# Fitting a nanobody to an anticodon-binding domain

How do you grip a surface that is greasy and charged at once? Our site, on a bacterial anticodon-binding domain-containing protein, mixes isoleucines, methionines and glycines with arginines and glutamates. Covering nonpolar atoms usually pays, but stripping water from a charge comes at a cost.

Here is the target: MSGLLDFLLEHYAGKFPVWLAPQQVAVLPISDRFAPYAGEVALKLKQNRVRVQVDERNEKIGKKIREAEMMRIPYMLGVGEKEMHENMLSVRRQGRGDAGILPVADFLKNIVAEISERKSVE

And here is our starting binder, a nanobody: QVQLVESGGGLVQTGGSLRLSCAASGRTFSLYTMGWFRQAPGKEREFVSSIDLSSGSTFYANSVKGRFTISRDNAKNTVYLQMNSLKAEDTAVYYCAAKEFSTLLPSDREWYAYWGQGTQVTVSS

The predicted pose of the binder on its target:
Amino acid sequence: MSGLLDFLLEHYAGKFPVWLAPQQVAVLPISDRFAPYAGEVALKLKQNRVRVQVDERNEKIGKKIREAEMMRIPYMLGVGEKEMHENMLSVRRQGRGDAGILPVADFLKNIVAEISERKSVE
Amino acid sequence: QVQLVESGGGLVQTGGSLRLSCAASGRTFSLYTMGWFRQAPGKEREFVSSIDLSSGSTFYANSVKGRFTISRDNAKNTVYLQMNSLKAEDTAVYYCAAKEFSTLLPSDREWYAYWGQGTQVTVSS
Repeated sequence: MSGLLDFLLEHYAGKFPVWLAPQQVAVLPISDRFAPYAGEVALKLKQNRVRVQVDERNEKIGKKIREAEMMRIPYMLGVGEKEMHENMLSVRRQGRGDAGILPVADFLKNIVAEISERKSVE
Repeated sequence: QVQLVESGGGLVQTGGSLRLSCAASGRTFSLYTMGWFRQAPGKEREFVSSIDLSSGSTFYANSVKGRFTISRDNAKNTVYLQMNSLKAEDTAVYYCAAKEFSTLLPSDREWYAYWGQGTQVTVSS
């Protein structure tokens, strides 16, 4: 599998389209107190066949971002206190820095559509 | 990956002005927001101002609103903090900071992944 992963990384210039990525989403709580909310978000994504991980470590958000980038994860979802209380996500797309703040339901709808349409990385 | 370098600090009299600069280098395309925090001796680091790099939206702490102006040079990865009508309570080390997410609360320092070394601002009577 590592040889196939290396081929895909070379072909896509290090940026997977979301439908091909081994891990599609990383949920990044900015502190461990938001891990339950991050887990709820991850559960909803998994229930819709999205490959997702949660970085529950008590680490700085910058390190979590860097490690998710090293893993070539297409989407990073930052969660902090106000995002948790308002059921929102801070969204970052790898390579573009395309940021936004979305309700959980809207992000879920968007990523499921992107996966099912097998869209290229843009 | 991103380096932030502040400049422009110094000694100024009450009522005076200073302009701080922060130059970003490295992987600057990943940054969403740049801003300023400050820390007076014996106090916690507090939010001063921020600017979103795509929208240009600005945010200010109440204690500086109307006196400080944040701006950016669109052609460079540099932000500025124009500080007018300075008061003794503005004395602090001023830190440039940057984050890689848009967030609901721009003042939450835990979101900021990158920090400069700081520049001292001293306001004397």

Every structure and binding effect we discuss is a model's prediction, and none is an experimental finding. Residues are numbered sequentially along each chain, without an antibody numbering scheme. A script chooses the changes and applies them to the running best.

## 1. S30Y

We begin in CDR1 with S30Y. The serine's backbone hydrogen-bonds to target R92. With S30Y introduced, the predicted affinity of the binder for the target falls.

The tyrosine finds no lasting partner and the bond disappears, although CDR3 gains contacts with target V91 and D98. Perhaps the bulky ring displaces the loop. We keep the starting design.

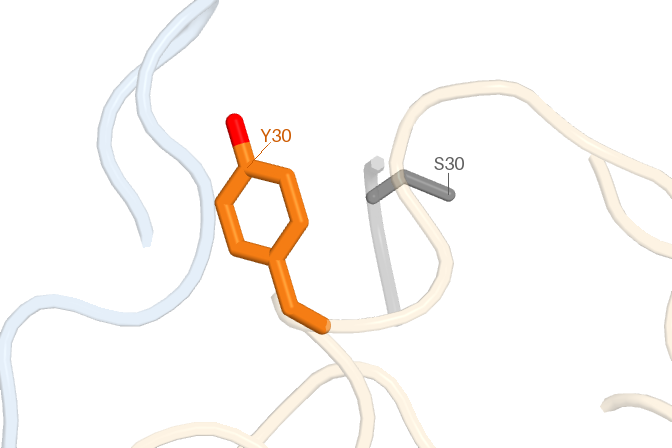
S30Y, with the old binder laid onto the new pose, the old side chain gray and the new orange; target residues, blue in close-ups, are too distant to appear here. Here and below, any dashes link polar atoms that lie close in one sampled model; only those that persist from model to model count as bonds in the text.

## 2. L105W/Y114G

In CDR3, L105W enlarges a leucine that grazes target K82 and E83, while Y114G removes a ring that brushes target R66. Looking at this pair, the computed binding verdict is strongly unfavorable.

The variant cannot be placed reliably on the target, so we have no contacts to interpret. Crowding by tryptophan or loosening by glycine could be responsible. We keep neither.

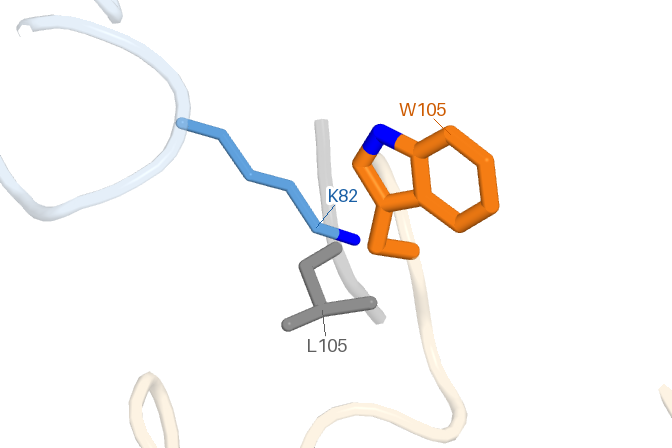
L105W, shown with target K82.

## 3. Y32H

Y32H replaces a CDR1 tyrosine that has no steady hold on the target. Predicted affinity after this change: improved.

The histidine rests against target D98, binder F101 reaches target V91, and binder E100 no longer sits near the like charge of target E69. The smaller ring may let the loops settle differently in this setting. This becomes the running best.

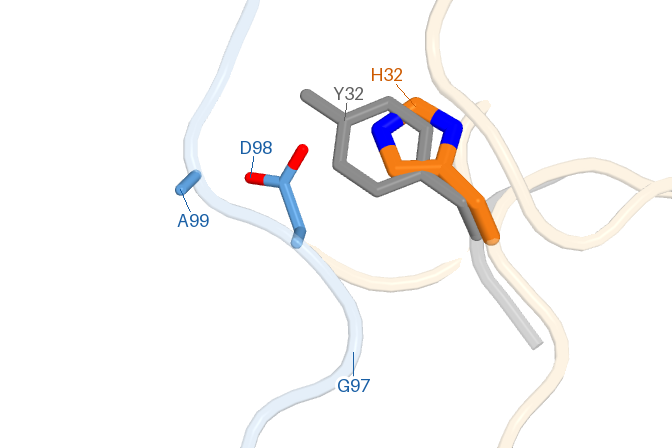
Y32H beside target G97, D98 and A99.

## 4. F101L/A113V

Now take F101L/A113V in CDR3. The phenylalanine lies against target I61, I65, G78, S90, V91 and R92, while the alanine skims target I61 and G62. With both changes introduced, modelled affinity falls sharply.

Leucine retains only target I61, I65 and R92, and binder E100 and L104 lose some packing too. Valine skims the surface as alanine does. I suspect the missing ring, though the pair cannot establish that, and we discard both changes.

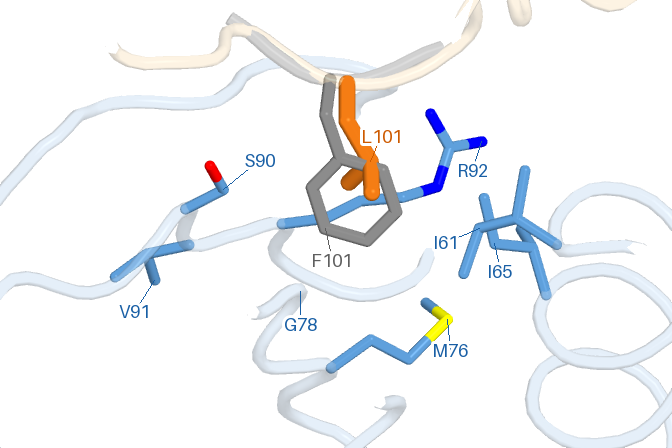
F101L amid target I61, I65, M76, G78, S90, V91 and R92.

## 5. S30I/S102Q

S30I/S102Q replaces two serines. The first bonds through its backbone to target R92. The second, in CDR3, does likewise to target S90, and also hydrogen-bonds to target D98 and touches target I101. Looking at these changes, the predicted binding verdict is favorable.

Both backbone bonds survive, and glutamine keeps the contact with target I101 but loses D98. Binder H32 shifts from target D98 to A99. These contacts don't clearly explain the gain, and we carry both changes forward without crediting either alone.

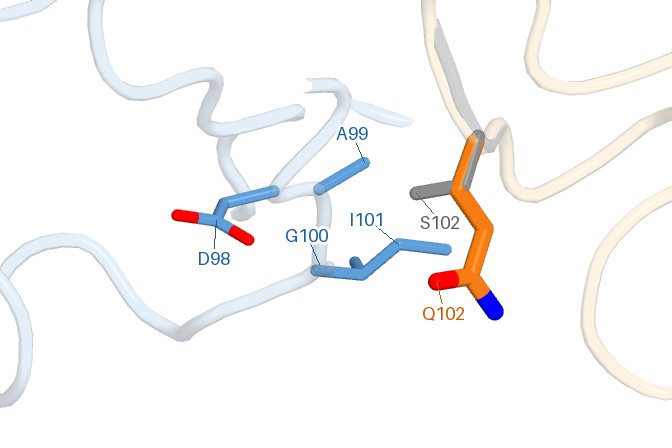
S102Q alongside target D98, A99, G100 and I101.

## 6. K99M

K99M removes a positive charge at the base of CDR3, where the lysine makes no persistent target contact. Expected affinity after K99M: improved.

Methionine makes none either, but binder T103 gains a hydrogen bond to target E83. The effect may therefore be indirect, through the shape of the loop. K99M joins the running best.

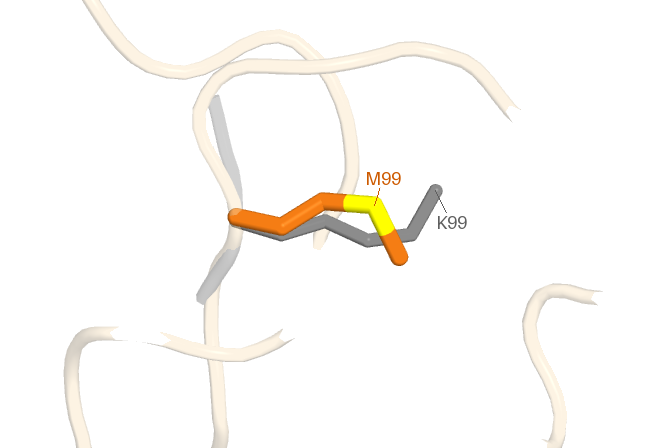
K99M, with no target residue near enough to draw.

## 7. F29L/E100Y

Next comes F29L/E100Y. In CDR1, F29 just brushes target R96. In CDR3, E100 leans on target I65 and R92 and forms salt bridges with target R66 and R92, but lies near the target's negative E69. With the pair introduced, predicted affinity holds about steady.

The tyrosine covers target I65, M76 and R92, with a backbone bond to the last, while leucine still brushes target R96. Added packing and relieved repulsion plausibly offset the lost salt bridges. The running best stays.

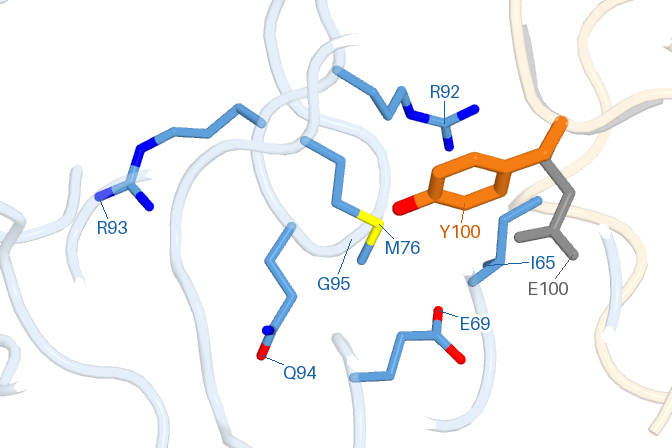
E100Y with nearby target residues, including I65, E69, M76 and R92.

## 8. L104N/Y112F

L104N/Y112F alters two CDR3 positions. L104 nestles among target K82, E83, E86, M88 and I101, its backbone bonded to E83, while Y112 grazes target I61. Looking at this variant, the modelled binding verdict is unfavorable.

Asparagine keeps only target K82, and phenylalanine still grazes target I61. Leucine probably suits this patch because even charged side chains offer nonpolar stems to lie against, though either change could contribute to the loss. Both are dropped.

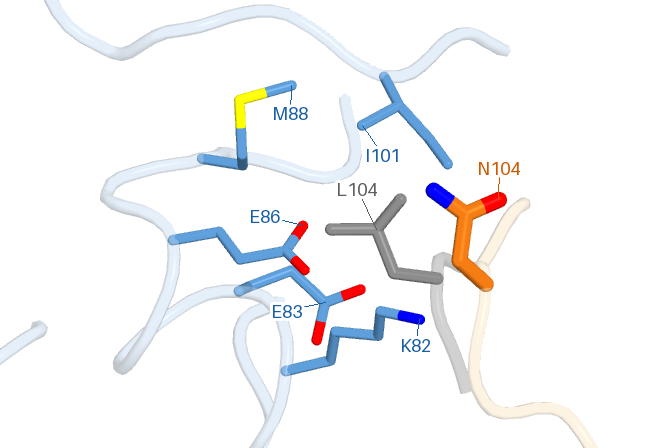
L104N among target K82, E83, E86, M88 and I101.

## 9. W111F

W111F shrinks a CDR3 ring system that spans target I30, G78, V79, G80, E83 and S90. Computed affinity after W111F: greatly reduced.

Phenylalanine reaches only target I30, and binder E100 and L104 each lose some packing. Glycines leave the target's backbone exposed, and covering it seems to take tryptophan's broad, flat face. We keep W111.

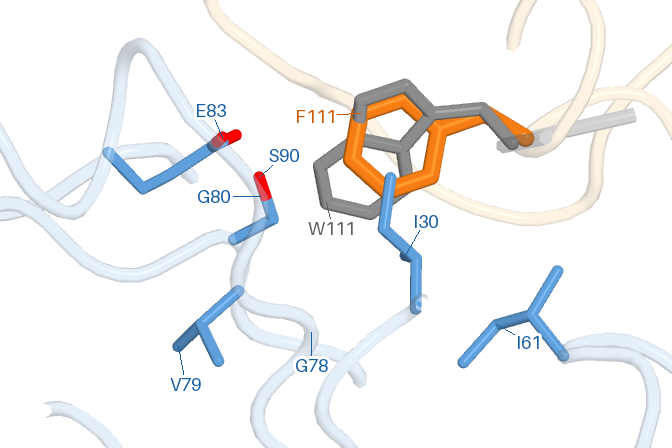
W111F with target I30, I61, G78, V79, G80, E83 and S90.

## 10. H32L/A113P

In H32L/A113P, we replace a histidine resting on target A99 and an alanine lightly touching target I61 and G62. With these introduced, predicted affinity drops steeply.

Leucine has no stable target contact, while proline sits more closely against target I61 and G62. The lost histidine contact may matter, or proline may strain the CDR3 backbone. Neither change goes forward.

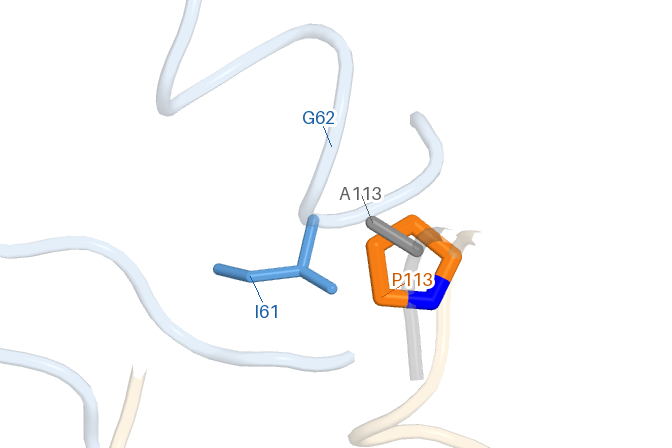
A113P next to target I61 and G62.

## 11. R109E

R109E reverses a charge in CDR3, at an arginine with no regular target partner. Looking at R109E, the computed binding verdict is neutral.

Glutamate finds no partner either, which suggests that charge here matters little to the interface. The running best keeps its arginine.

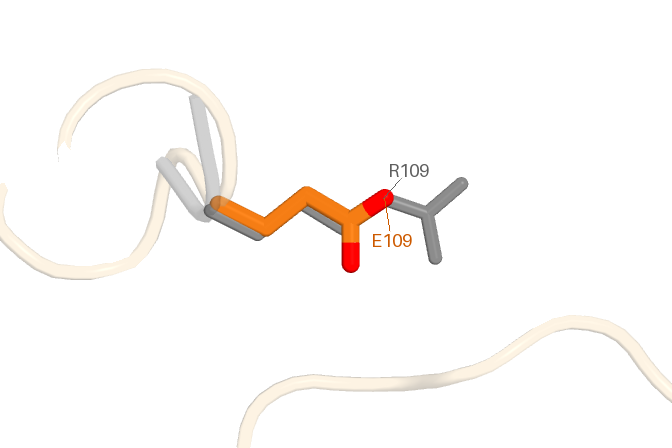
R109E, with no target residue within drawing range.

## 12. H32Y

H32Y restores the original tyrosine where histidine now touches target A99. Predicted affinity after this reversal: essentially unchanged.

This time tyrosine meets target G97 and A99 and hydrogen-bonds to the G97 backbone, while binder D108 gains a salt bridge with target R33. Histidine's earlier advantage apparently depends on the surrounding sequence, which has since changed. We stay with H32.

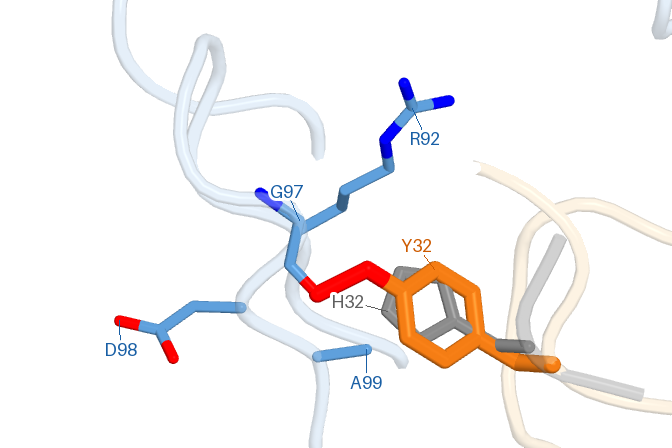
H32Y near target R92, G97, D98 and A99.

## 13. T33S/D52E

T33S/D52E makes conservative swaps in CDR1 and CDR2, where neither original residue steadily touches the target. With both introduced, modelled affinity rises.

The new residues make no steady contact either, so the interface offers no explanation. The pair enters the running best together.

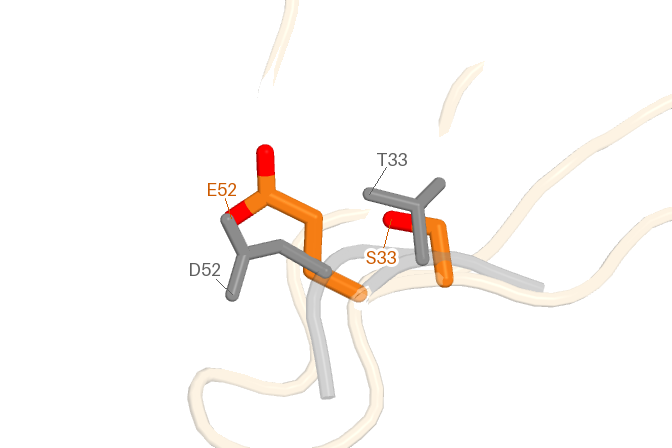
T33S/D52E, with no target residue close enough to show.

## 14. I30K/L105N

Consider I30K/L105N. Binder I30 bonds through its backbone to target R92, and L105 skims target K82 and E83. Looking at this pair, the predicted binding verdict is neutral.

Lysine preserves the backbone bond and adds a salt bridge to target E69, while asparagine skims the same residues as leucine. The bridge may only repay the cost of shedding water, or the changes may cancel. We adopt neither.

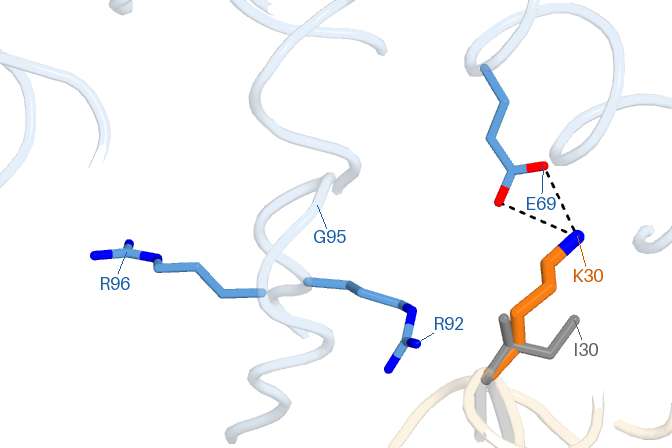
I30K with target E69, R92, G95 and R96.

## 15. F101S

F101S puts a small polar side chain in place of the ring lying against target I61, I65, M76, L77, G78, S90 and R92. Expected affinity after F101S: greatly reduced.

No dependable pose emerges. Serine presumably leaves this largely nonpolar pocket unfilled, consistent with the earlier loss in the variant carrying leucine here. We retain F101.

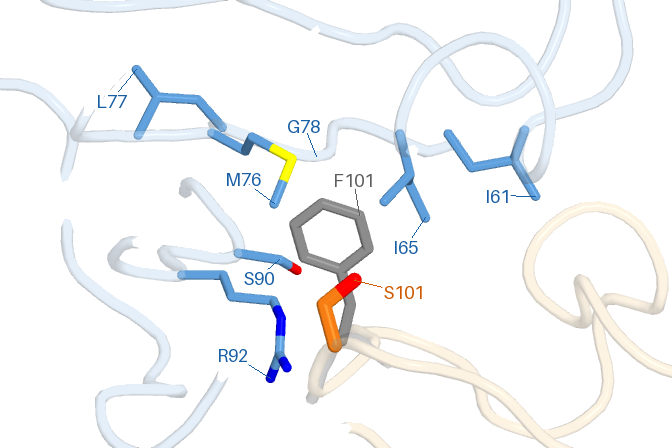
F101S, laid onto the earlier design's pose, with target I61, I65, M76, L77, G78, S90 and R92.

## What this target wants

Our best design overall carries S30I/Y32H/T33S/D52E/K99M/S102Q. It has a confidently modelled interface and is predicted to bind far better than the start.

Here is its sequence: QVQLVESGGGLVQTGGSLRLSCAASGRTFILHSMGWFRQAPGKEREFVSSIELSSGSTFYANSVKGRFTISRDNAKNTVYLQMNSLKAEDTAVYYCAAMEFQTLLPSDREWYAYWGQGTQVTVSS

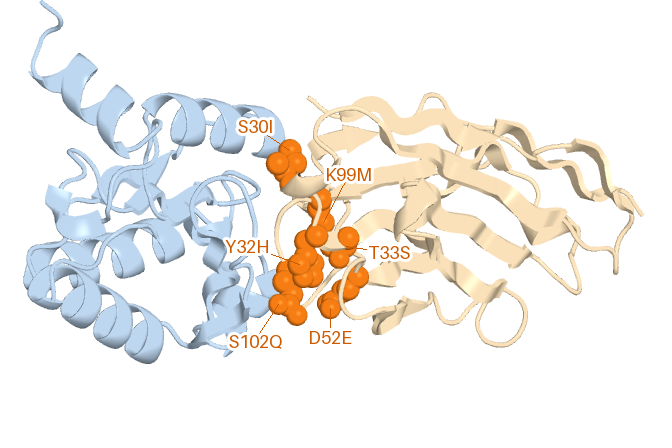
The whole final complex, with the target pale blue, the binder pale orange and side chains that differ from the start as orange spheres.

The predictions favor a binder anchored by large nonpolar side chains in CDR3. They point to phenylalanine at 101 between the target's helix and strands, tryptophan at 111 across target G78 to G80, and probably leucine at 104 beside target M88 and I101. Around these, the binder's backbone at 30, 100, 102 and 104 bonds to target R92, S90 and E83, and binder T103 adds a hydrogen bond to that same glutamate.

The binder's edges appear more forgiving. Position 30 keeps its backbone bond with serine, isoleucine or lysine, position 32 accepts histidine or tyrosine in the later sequence, and an extra salt bridge brings no assured gain. Away from direct contact, the predictions favor methionine at 99 and the T33S/D52E pair. They argue against tyrosine at 30, against the L105W/Y114G and H32L/A113P combinations, and above all against shrinking the aromatic anchors at 101 and 111.